# Tuning a nanobody against a bacterial Sm domain-containing protein

The starting design was a 122-residue nanobody that the modelling could not place with confidence anywhere on its target, a bacterial Sm domain-containing protein. All structures and changes in binding described here were computed, and none was measured.

Target sequence: MLKKQTLFDDFLRGLLEENADVSIFLINGVRLQGWLDAFDDQVIILKGDLMQLVFRHAVSTVVPNKNVAIPELSKGARV

Starting nanobody: EVQLQASGGGFVQPGGSLRLSCAASGATLSTYAAGWFRQAPGKEREFVSAILGGDSTTHYYADSVKGRFTISRDNSKNTVYLQMNSLRAEDTATYYCAWMKDTGLVLANIYWGQGTQVTVSS

Predicted structure:
Amino acid sequence: MLKKQTLFDDFLRGLLEENADVSIFLINGVRLQGWLDAFDDQVIILKGDLMQLVFRHAVSTVVPNKNVAIPELSKGARV
Amino acid sequence: EVQLQASGGGFVQPGGSLRLSCAASGATLSTYAAGWFRQAPGKEREFVSAILGGDSTTHYYADSVKGRFTISRDNSKNTVYLQMNSLRAEDTATYYCAWMKDTGLVLANIYWGQGTQVTVSS
Repeated sequence: MLKKQTLFDDFLRGLLEENADVSIFLINGVRLQGWLDAFDDQVIILKGDLMQLVFRHAVSTVVPNKNVAIPELSKGARV
Repeated sequence: EVQLQASGGGFVQPGGSLRLSCAASGATLSTYAAGWFRQAPGKEREFVSAILGGDSTTHYYADSVKGRFTISRDNSKNTVYLQMNSLRAEDTATYYCAWMKDTGLVLANIYWGQGTQVTVSS
């Protein structure tokens, strides 16, 4: 798979800039909840009661807990 | 009771080098991941680097420090190190070490050390 900027990276960046509350679902079914603090191509830093470093390869789904203005699936049009 | 002692900070000119160390006592943490975070005045704490525990040599770096900083550990001394080269003014911050439990999917349950100040100024 080619390494390039993806819709997923754009999604994460939007969540980071908005300080959105998110749920991160891991590939083993565990749900984590918090705010994105940072991310790169290998890890996501999730802040909550604890700081957690989440491996990107372990992530199944990232779900914002609130409506946020991010370039996700239903909001493909540019402003 | 886990105690973390960070050291090695100081004043350095741009382009210079420093080596931070953080020794843990009060528990065997050889299976824990270890890492470094930093906080500049008026900013939130940010991730710098992490290294997995056990026999792993797997490590992670923030984009801003890749190629300049090197993390390592010595399990016989319960110590993690951060070699910082080619330092820049924007690296000025209080640096905190952390020890994190590795669940295989996430590093969690952070023990924090006291910070050590790094100041990069001409």

Residues are numbered sequentially along each chain, not by an antibody scheme. Every substitution was in the nanobody, and each step was compared with the working design, the best one up to that point.

## Step 1: L52W and V106L

Pairing L52W in CDR2 with V106L in CDR3 was predicted to diminish binding. Both added hydrophobic bulk, but the nanobody still had no definite position, so no contact could explain the decline.

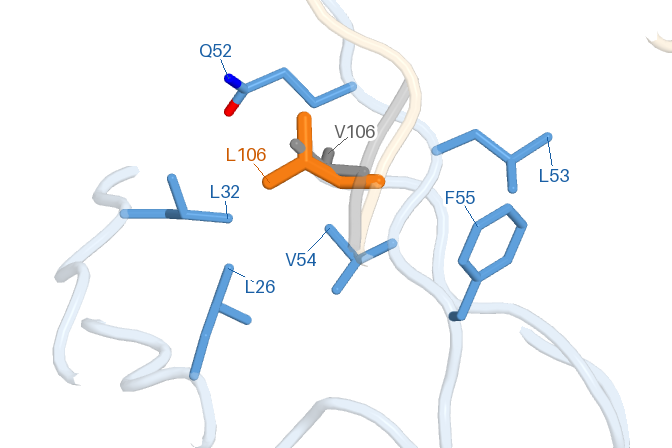
V106L near target Leu32, Gln52 and Val54, with the old side chain gray, the new one orange and target residues blue. Throughout, dashed lines are the polar contacts of just the one model drawn; some don't hold up in repeat predictions, and the text doesn't count them.

## Step 2: G104W and L107F

G104W and L107F, both in CDR3, were predicted to diminish binding. Aromatic rings replaced a flexible glycine and a leucine, offering more surface to bury, yet no dependable interface formed.

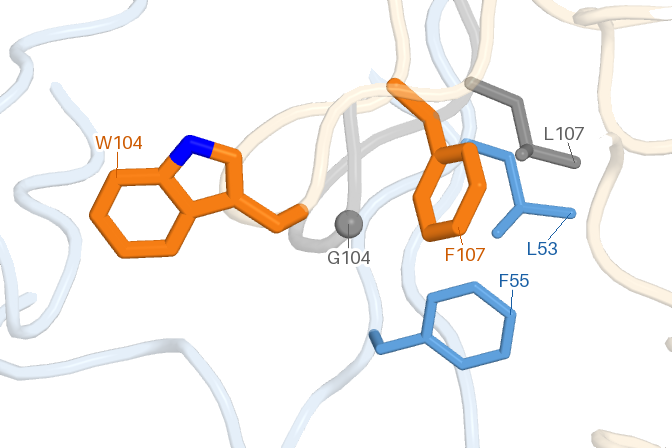
G104W and L107F with target Leu53 and Phe55.

## Step 3: L105F and L107F

With L105F and L107F, predicted binding was diminished. Exchanging these CDR3 leucines for flatter, stiffer phenylalanines left the placement unresolved and the cause unclear.

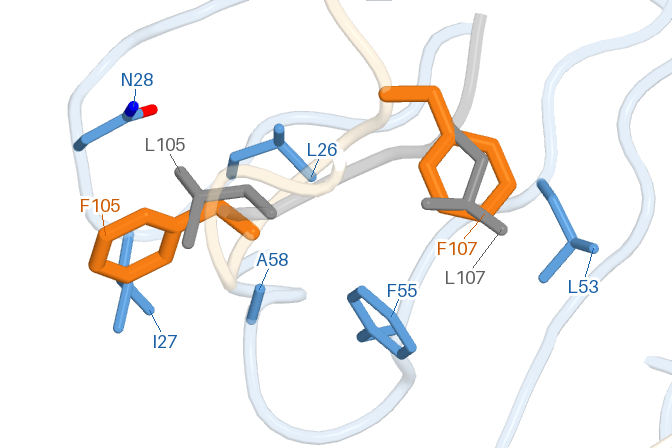
L105F and L107F with target Leu26, Ile27, Asn28, Leu53, Phe55 and Ala58.

## Step 4: A50V and L105E

The combination of A50V and L105E was expected to diminish binding. It enlarged a small CDR2 side chain and put a negative charge in the hydrophobic stretch of CDR3, without yielding contacts reliable enough to interpret.

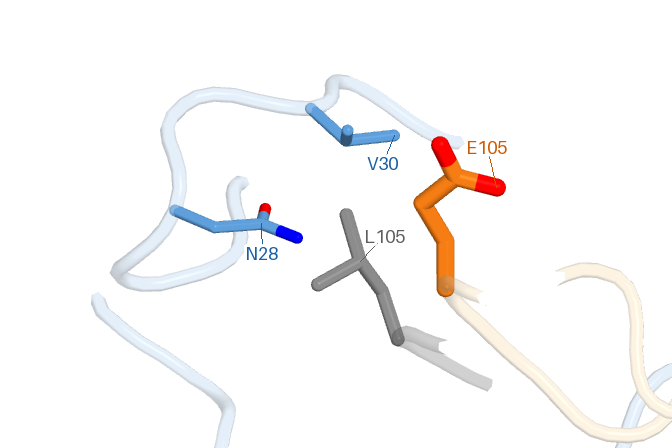
L105E near target Asn28 and Val30, with the earlier nanobody laid onto the new pose.

## Step 5: D102A and G104D

D102A with G104D was predicted to diminish binding. In effect, a negative charge moved along CDR3 and a glycine was lost. The docking remained uncertain, and the starting sequence stayed the working design.

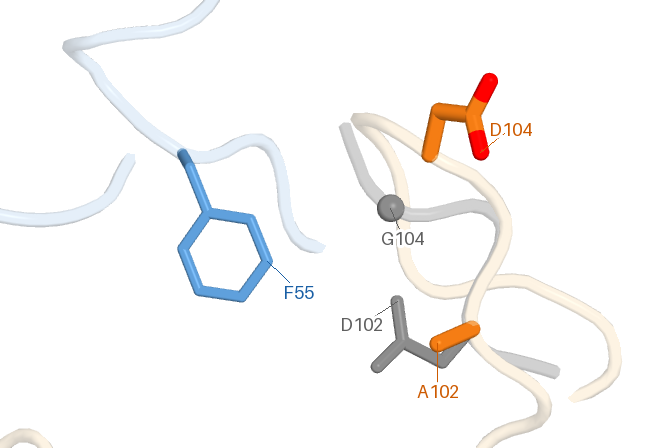
D102A and G104D with target Phe55.

## Step 6: A108T and N109P

A108T and N109P, neighbours in CDR3, were predicted to boost binding greatly, and both were carried forward. The nanobody now took up a well-defined position. Its Thr108 lay against target Gln52 and hydrogen-bonded to it, while its Pro109 rested on target Met51.

In this pose the backbones of nanobody Leu105 and Leu107 hydrogen-bonded to those of target Phe55 and Leu53, respectively, much as adjacent β-strands pair. Threonine supplied a hydroxyl that alanine lacked, and proline may have stiffened the loop in a suitable shape, but their contributions could not be separated.

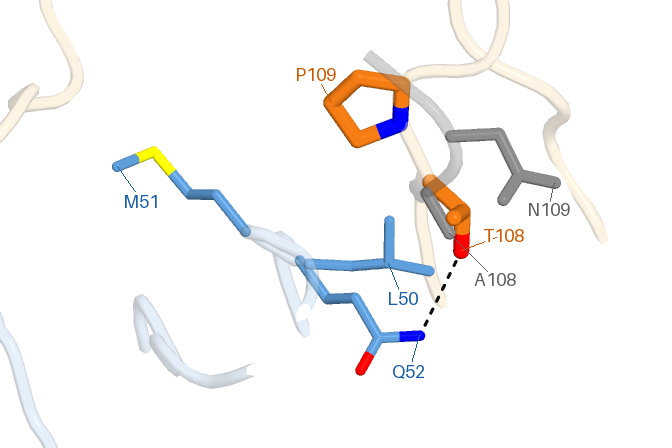
A108T and N109P with target Leu50, Met51 and Gln52.

## Step 7: L105I and V106L

L105I and V106L together sharply diminished predicted binding. Nanobody Leu105 had nestled among target Leu26, Ile27, Asn28 and Ala58, and nanobody Val106 against target Gln52 and Val54. The variant no longer docked convincingly. Isoleucine branches closer to the backbone than leucine and may have fitted that niche poorly, although either substitution could have contributed.

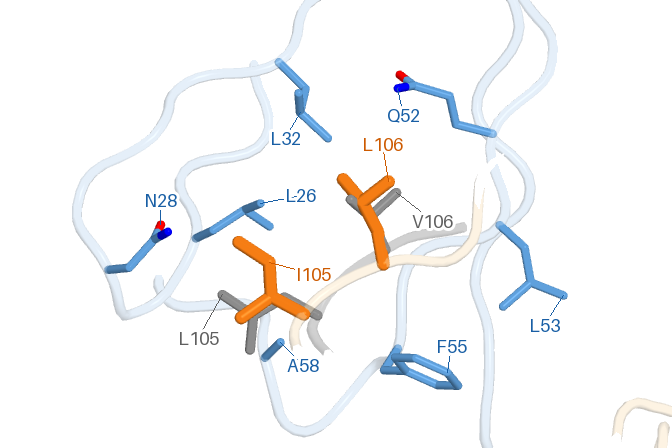
L105I and V106L with target Leu26, Asn28, Leu32, Gln52, Phe55 and Ala58.

## Step 8: L52W and V106L

This time L52W and V106L were predicted to boost binding, and both joined the working design. Nanobody Leu52 had only grazed target Phe55, whereas the broad tryptophan ring lay against both Phe55 and Leu53. Nanobody Leu106 kept valine's contacts with target Gln52 and Val54 and also reached target Leu32.

The framework contacts shifted too. Its Glu44 met target Lys47, its Tyr60 traded target Phe55 for Ile45 and Leu53, and its Phe37 left target Leu53. The same pair had hurt the prediction in step 1, which suggests that the extra bulk helped only once CDR3 was seated. Leu106 being accommodated here also cast suspicion on L105I in step 7.

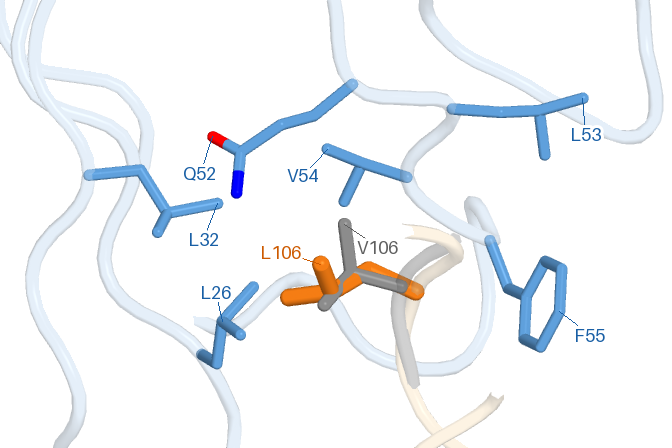
V106L with target Leu26, Leu32, Gln52, Leu53, Val54 and Phe55.

## Step 9: G104A and L107S

Predicted binding was greatly diminished by G104A and L107S. Nanobody Gly104 had only skimmed target Phe55 and His57, but nanobody Leu107 had covered target Leu53 and Phe55 beside its backbone hydrogen bond. The pose became unreliable, plausibly because small, polar serine could not cover that hydrophobic patch. Losing glycine's flexibility may have added to the cost.

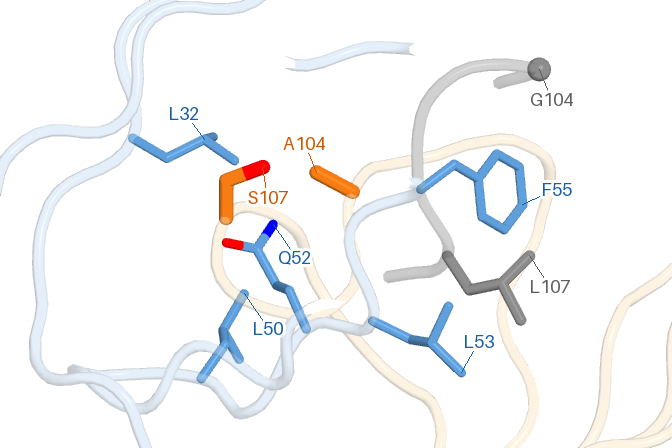
G104A and L107S near target Leu53 and Phe55, with the variant laid onto the earlier pose.

## Step 10: D102Y and L105A

D102Y with L105A was predicted to diminish binding severely, and no clear binding mode survived. Nanobody Asp102 had been at the margin, brushing target Phe55. The likelier cause was alanine at 105, whose methyl group would leave much of the niche by target Leu26, Ile27, Asn28 and Ala58 empty, though the bulky tyrosine could not be excluded.

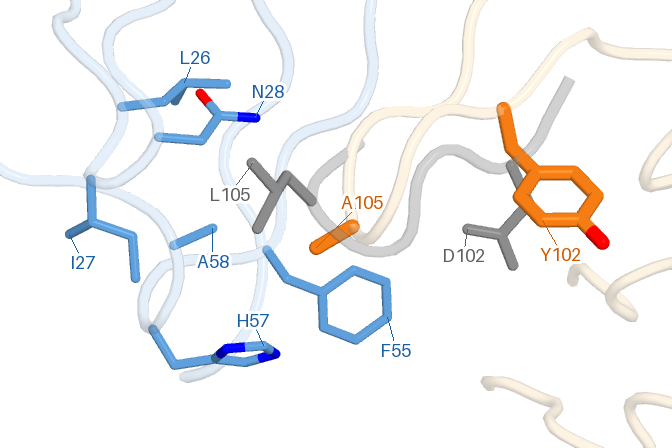
D102Y and L105A with target Leu26, Ile27, Asn28, Phe55, His57 and Ala58.

## Step 11: D102M and L106R

D102M and L106R markedly diminished computed binding. Nanobody Met102 lost the aspartate's faint contact with target Phe55. Nanobody Arg106 still lay along target Leu32 and Val54, and it hydrogen-bonded to target Gln52 where leucine had simply rested against it.

Elsewhere, nanobody Trp52 lost target Leu53 and nanobody Tyr60 lost target Ile45. The new hydrogen bond may have been poor compensation for those losses and for placing a charge on a largely hydrophobic surface.

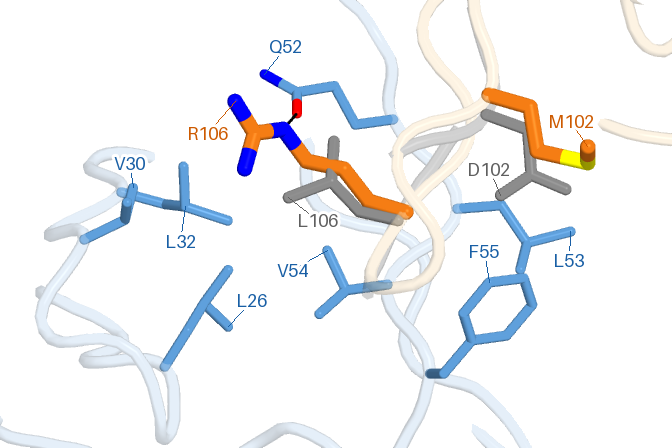
D102M and L106R with target Leu32, Gln52, Val54 and Phe55.

## Step 12: L107N and T108L

The pair L107N and T108L was expected to diminish binding substantially. It reversed the local chemistry, putting a polar amide where leucine had covered target Leu53 and Phe55, and a hydrocarbon where threonine had hydrogen-bonded to target Gln52. Either mismatch could explain why the complex lost its definition.

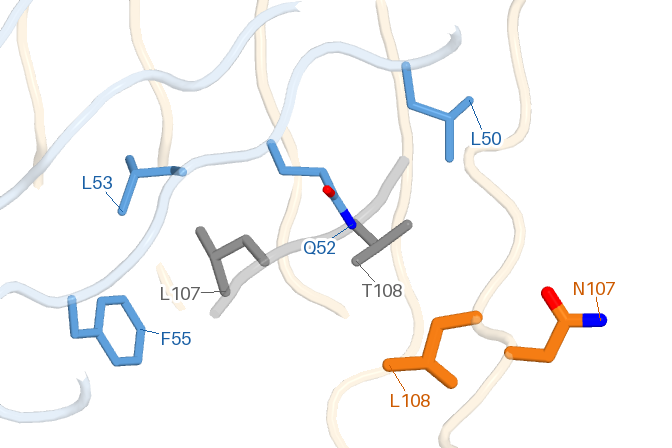
L107N and T108L near target Gln52, Leu53 and Phe55, with the variant laid onto the earlier pose.

## Step 13: W52L and L106W

Under W52L and L106W, predicted binding was heavily diminished. The tryptophan that had lain on target Leu53 and Phe55 was gone, and a new one replaced the leucine beside target Leu32, Gln52 and Val54. The nanobody could no longer be placed reliably. Since leucine at 52 had supported a pose in step 6, crowding at 106 seemed the more probable reason.

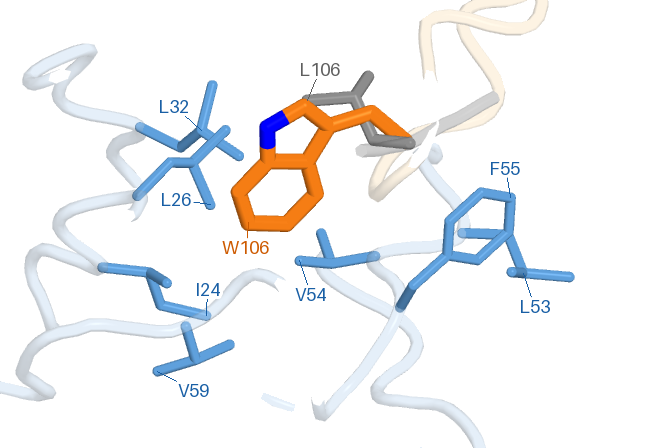
L106W near target Leu26, Leu32 and Val54, with the variant laid onto the earlier pose.

## Step 14: L107F and T108N

L107F and T108N were predicted to diminish binding strongly, and the docking again became uncertain. Phenylalanine was still hydrophobic and asparagine could still form hydrogen bonds, so shape may have been the problem. The ring might not have fitted over target Leu53 and Phe55, or the amide might have missed threonine's geometry with target Gln52.

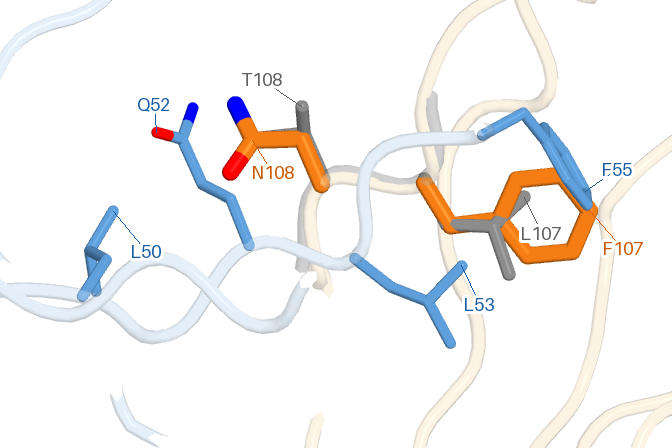
L107F and T108N with target Leu50, Gln52, Leu53 and Phe55.

## Step 15: A50I and L107E

A50I combined with L107E drastically diminished predicted binding and left no trustworthy pose. Nanobody Ala50 had just reached target Leu53, and nanobody Leu107 had covered both that residue and target Phe55. Burying a glutamate there would be costly, and the larger isoleucine may have crowded the same patch.

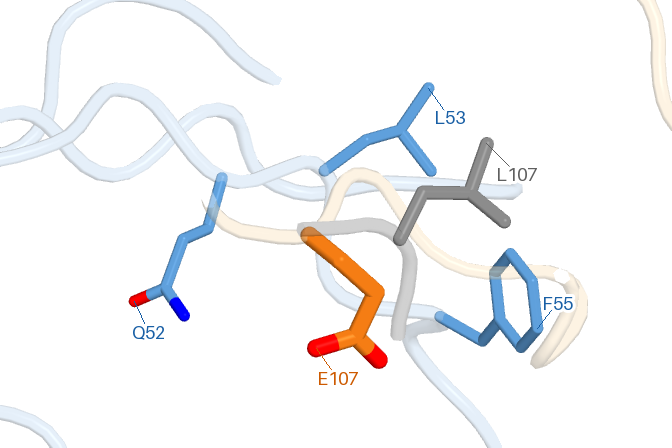
L107E near target Gln52, Leu53 and Phe55, with the variant laid onto the earlier pose.

## Step 16: T58S and D102N

T58S in CDR2 and D102N in CDR3 were predicted to boost binding, and the working design took on both. Neither threonine nor serine at 58 made a lasting contact with the target, and asparagine at 102 brushed target Phe55 as lightly as aspartate had. Removing a charge near an aromatic ring may have helped, but the contacts did not explain the gain.

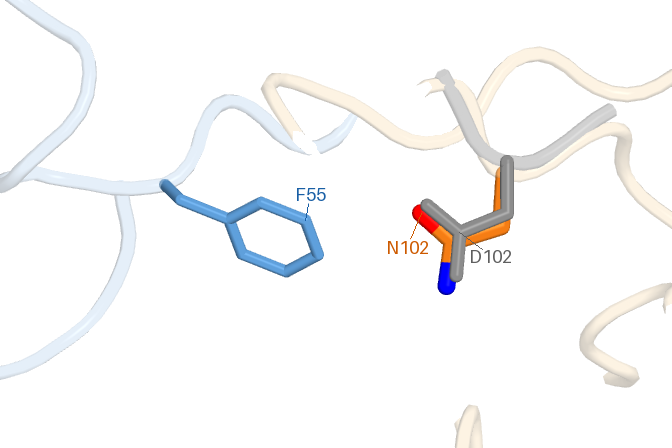
D102N with target Phe55.

## Step 17: W52L and T108S

Together, W52L and T108S were predicted to diminish binding by a wide margin. Nanobody Leu52 only grazed target Phe55, where tryptophan had made firm contact. Nanobody Ser108 kept a hydroxyl but lost the hydrogen bond to target Gln52, suggesting that threonine's methyl group had helped to orient it.

Nanobody Tyr60 also lost target Ile45, and nanobody Leu106 came away from target Gln52. The interface seemed to loosen beyond the two substituted sites.

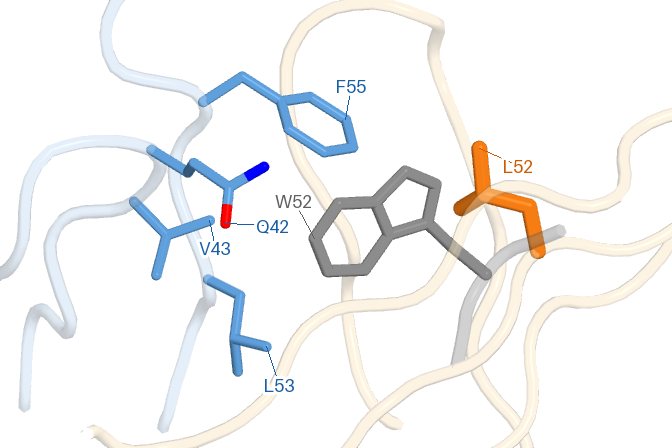
W52L with target Gln42, Val43, Leu53 and Phe55.

## Step 18: L105F and L107M

L105F with L107M was predicted to diminish binding, though both positions kept their backbone hydrogen bonds. Nanobody Met107 covered target Leu53 and Phe55 as leucine had. Nanobody Phe105 retained target Ile27, Asn28 and Ala58 but lost Leu26, while nanobody Asn102 drew closer to target Phe55.

The ring may have filled the niche less well than leucine, although methionine's greater flexibility could also have carried a cost.

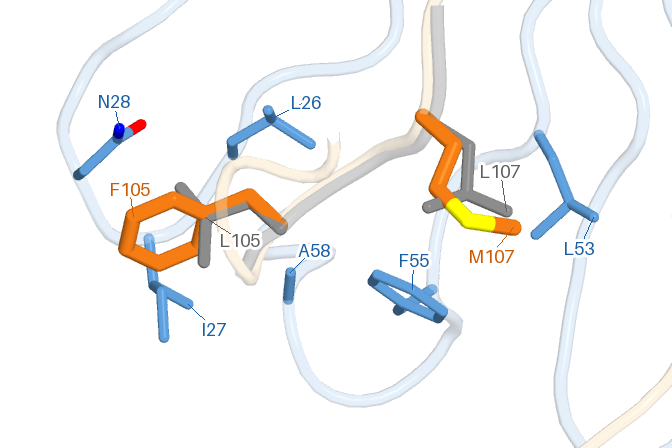
L105F and L107M with target Leu26, Ile27, Asn28, Leu53, Phe55 and Ala58.

## Step 19: A50P and L107I

A50P and L107I greatly diminished predicted binding. Nanobody Pro50 pressed against target Leu53, which alanine had scarcely reached. Nanobody Ile107 kept the backbone hydrogen bond to that residue, but its side chain now lay only on target Phe55.

Nanobody Tyr60 lost target Leu53 as well, and close packing against target Gln52 passed from nanobody Leu106 to Thr108. The contact gained by proline apparently did not make up for those lost around it.

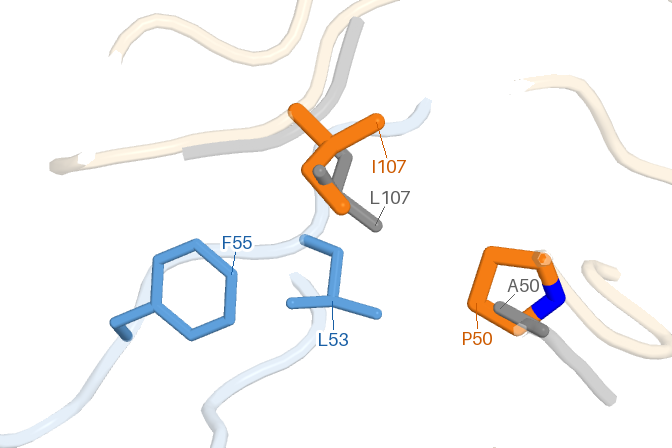
A50P and L107I with target Leu53 and Phe55.

## The final design

The best design was the one from step 16, carrying L52W, T58S, D102N, V106L, A108T and N109P. It had a confidently modelled interface and was predicted to bind far better than the starting nanobody.

Final nanobody: EVQLQASGGGFVQPGGSLRLSCAASGATLSTYAAGWFRQAPGKEREFVSAIWGGDSTSHYYADSVKGRFTISRDNSKNTVYLQMNSLRAEDTATYYCAWMKNTGLLLTPIYWGQGTQVTVSS

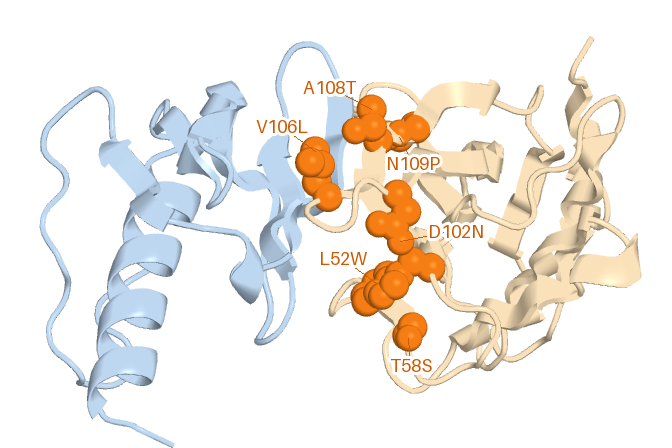
The final complex, with the target pale blue, the nanobody pale orange and the side chains that differ from the start as orange spheres.

## What this target wants from a binder

The predictions favor an extended CDR3 running along the target strand from Gln52 to Phe55, held by backbone hydrogen bonds from nanobody positions 105 and 107. Leucine was preferred at 105, against target Leu26, Ile27, Asn28 and Ala58; at 106, against target Gln52 and Val54; and at 107, over target Leu53 and Phe55. Threonine at 108 hydrogen-bonded to target Gln52, and its arrival with Pro109 marked the appearance of a defined pose.

Around that core, the models favor a large aromatic at nanobody position 52 to meet target Phe55. The framework contributed too: its Phe37, Phe47 and Tyr60 together covered target Val43, Ile45, Met51 and Leu53, and its Glu44 formed a salt bridge with target Lys47. Ser58 and Asn102 were favored as a pair, for reasons that remained unclear.

The predictions argue against charged, polar or very small side chains at 105 to 107, aromatic rings there, isoleucine at 105 or 107, replacing Thr108 and enlarging Ala50. Because the substitutions came in pairs, each of these cautions is an inference. Overall, they favor seating the CDR3 backbone first, then adding hydrophobic side chains whose shape matches the surface.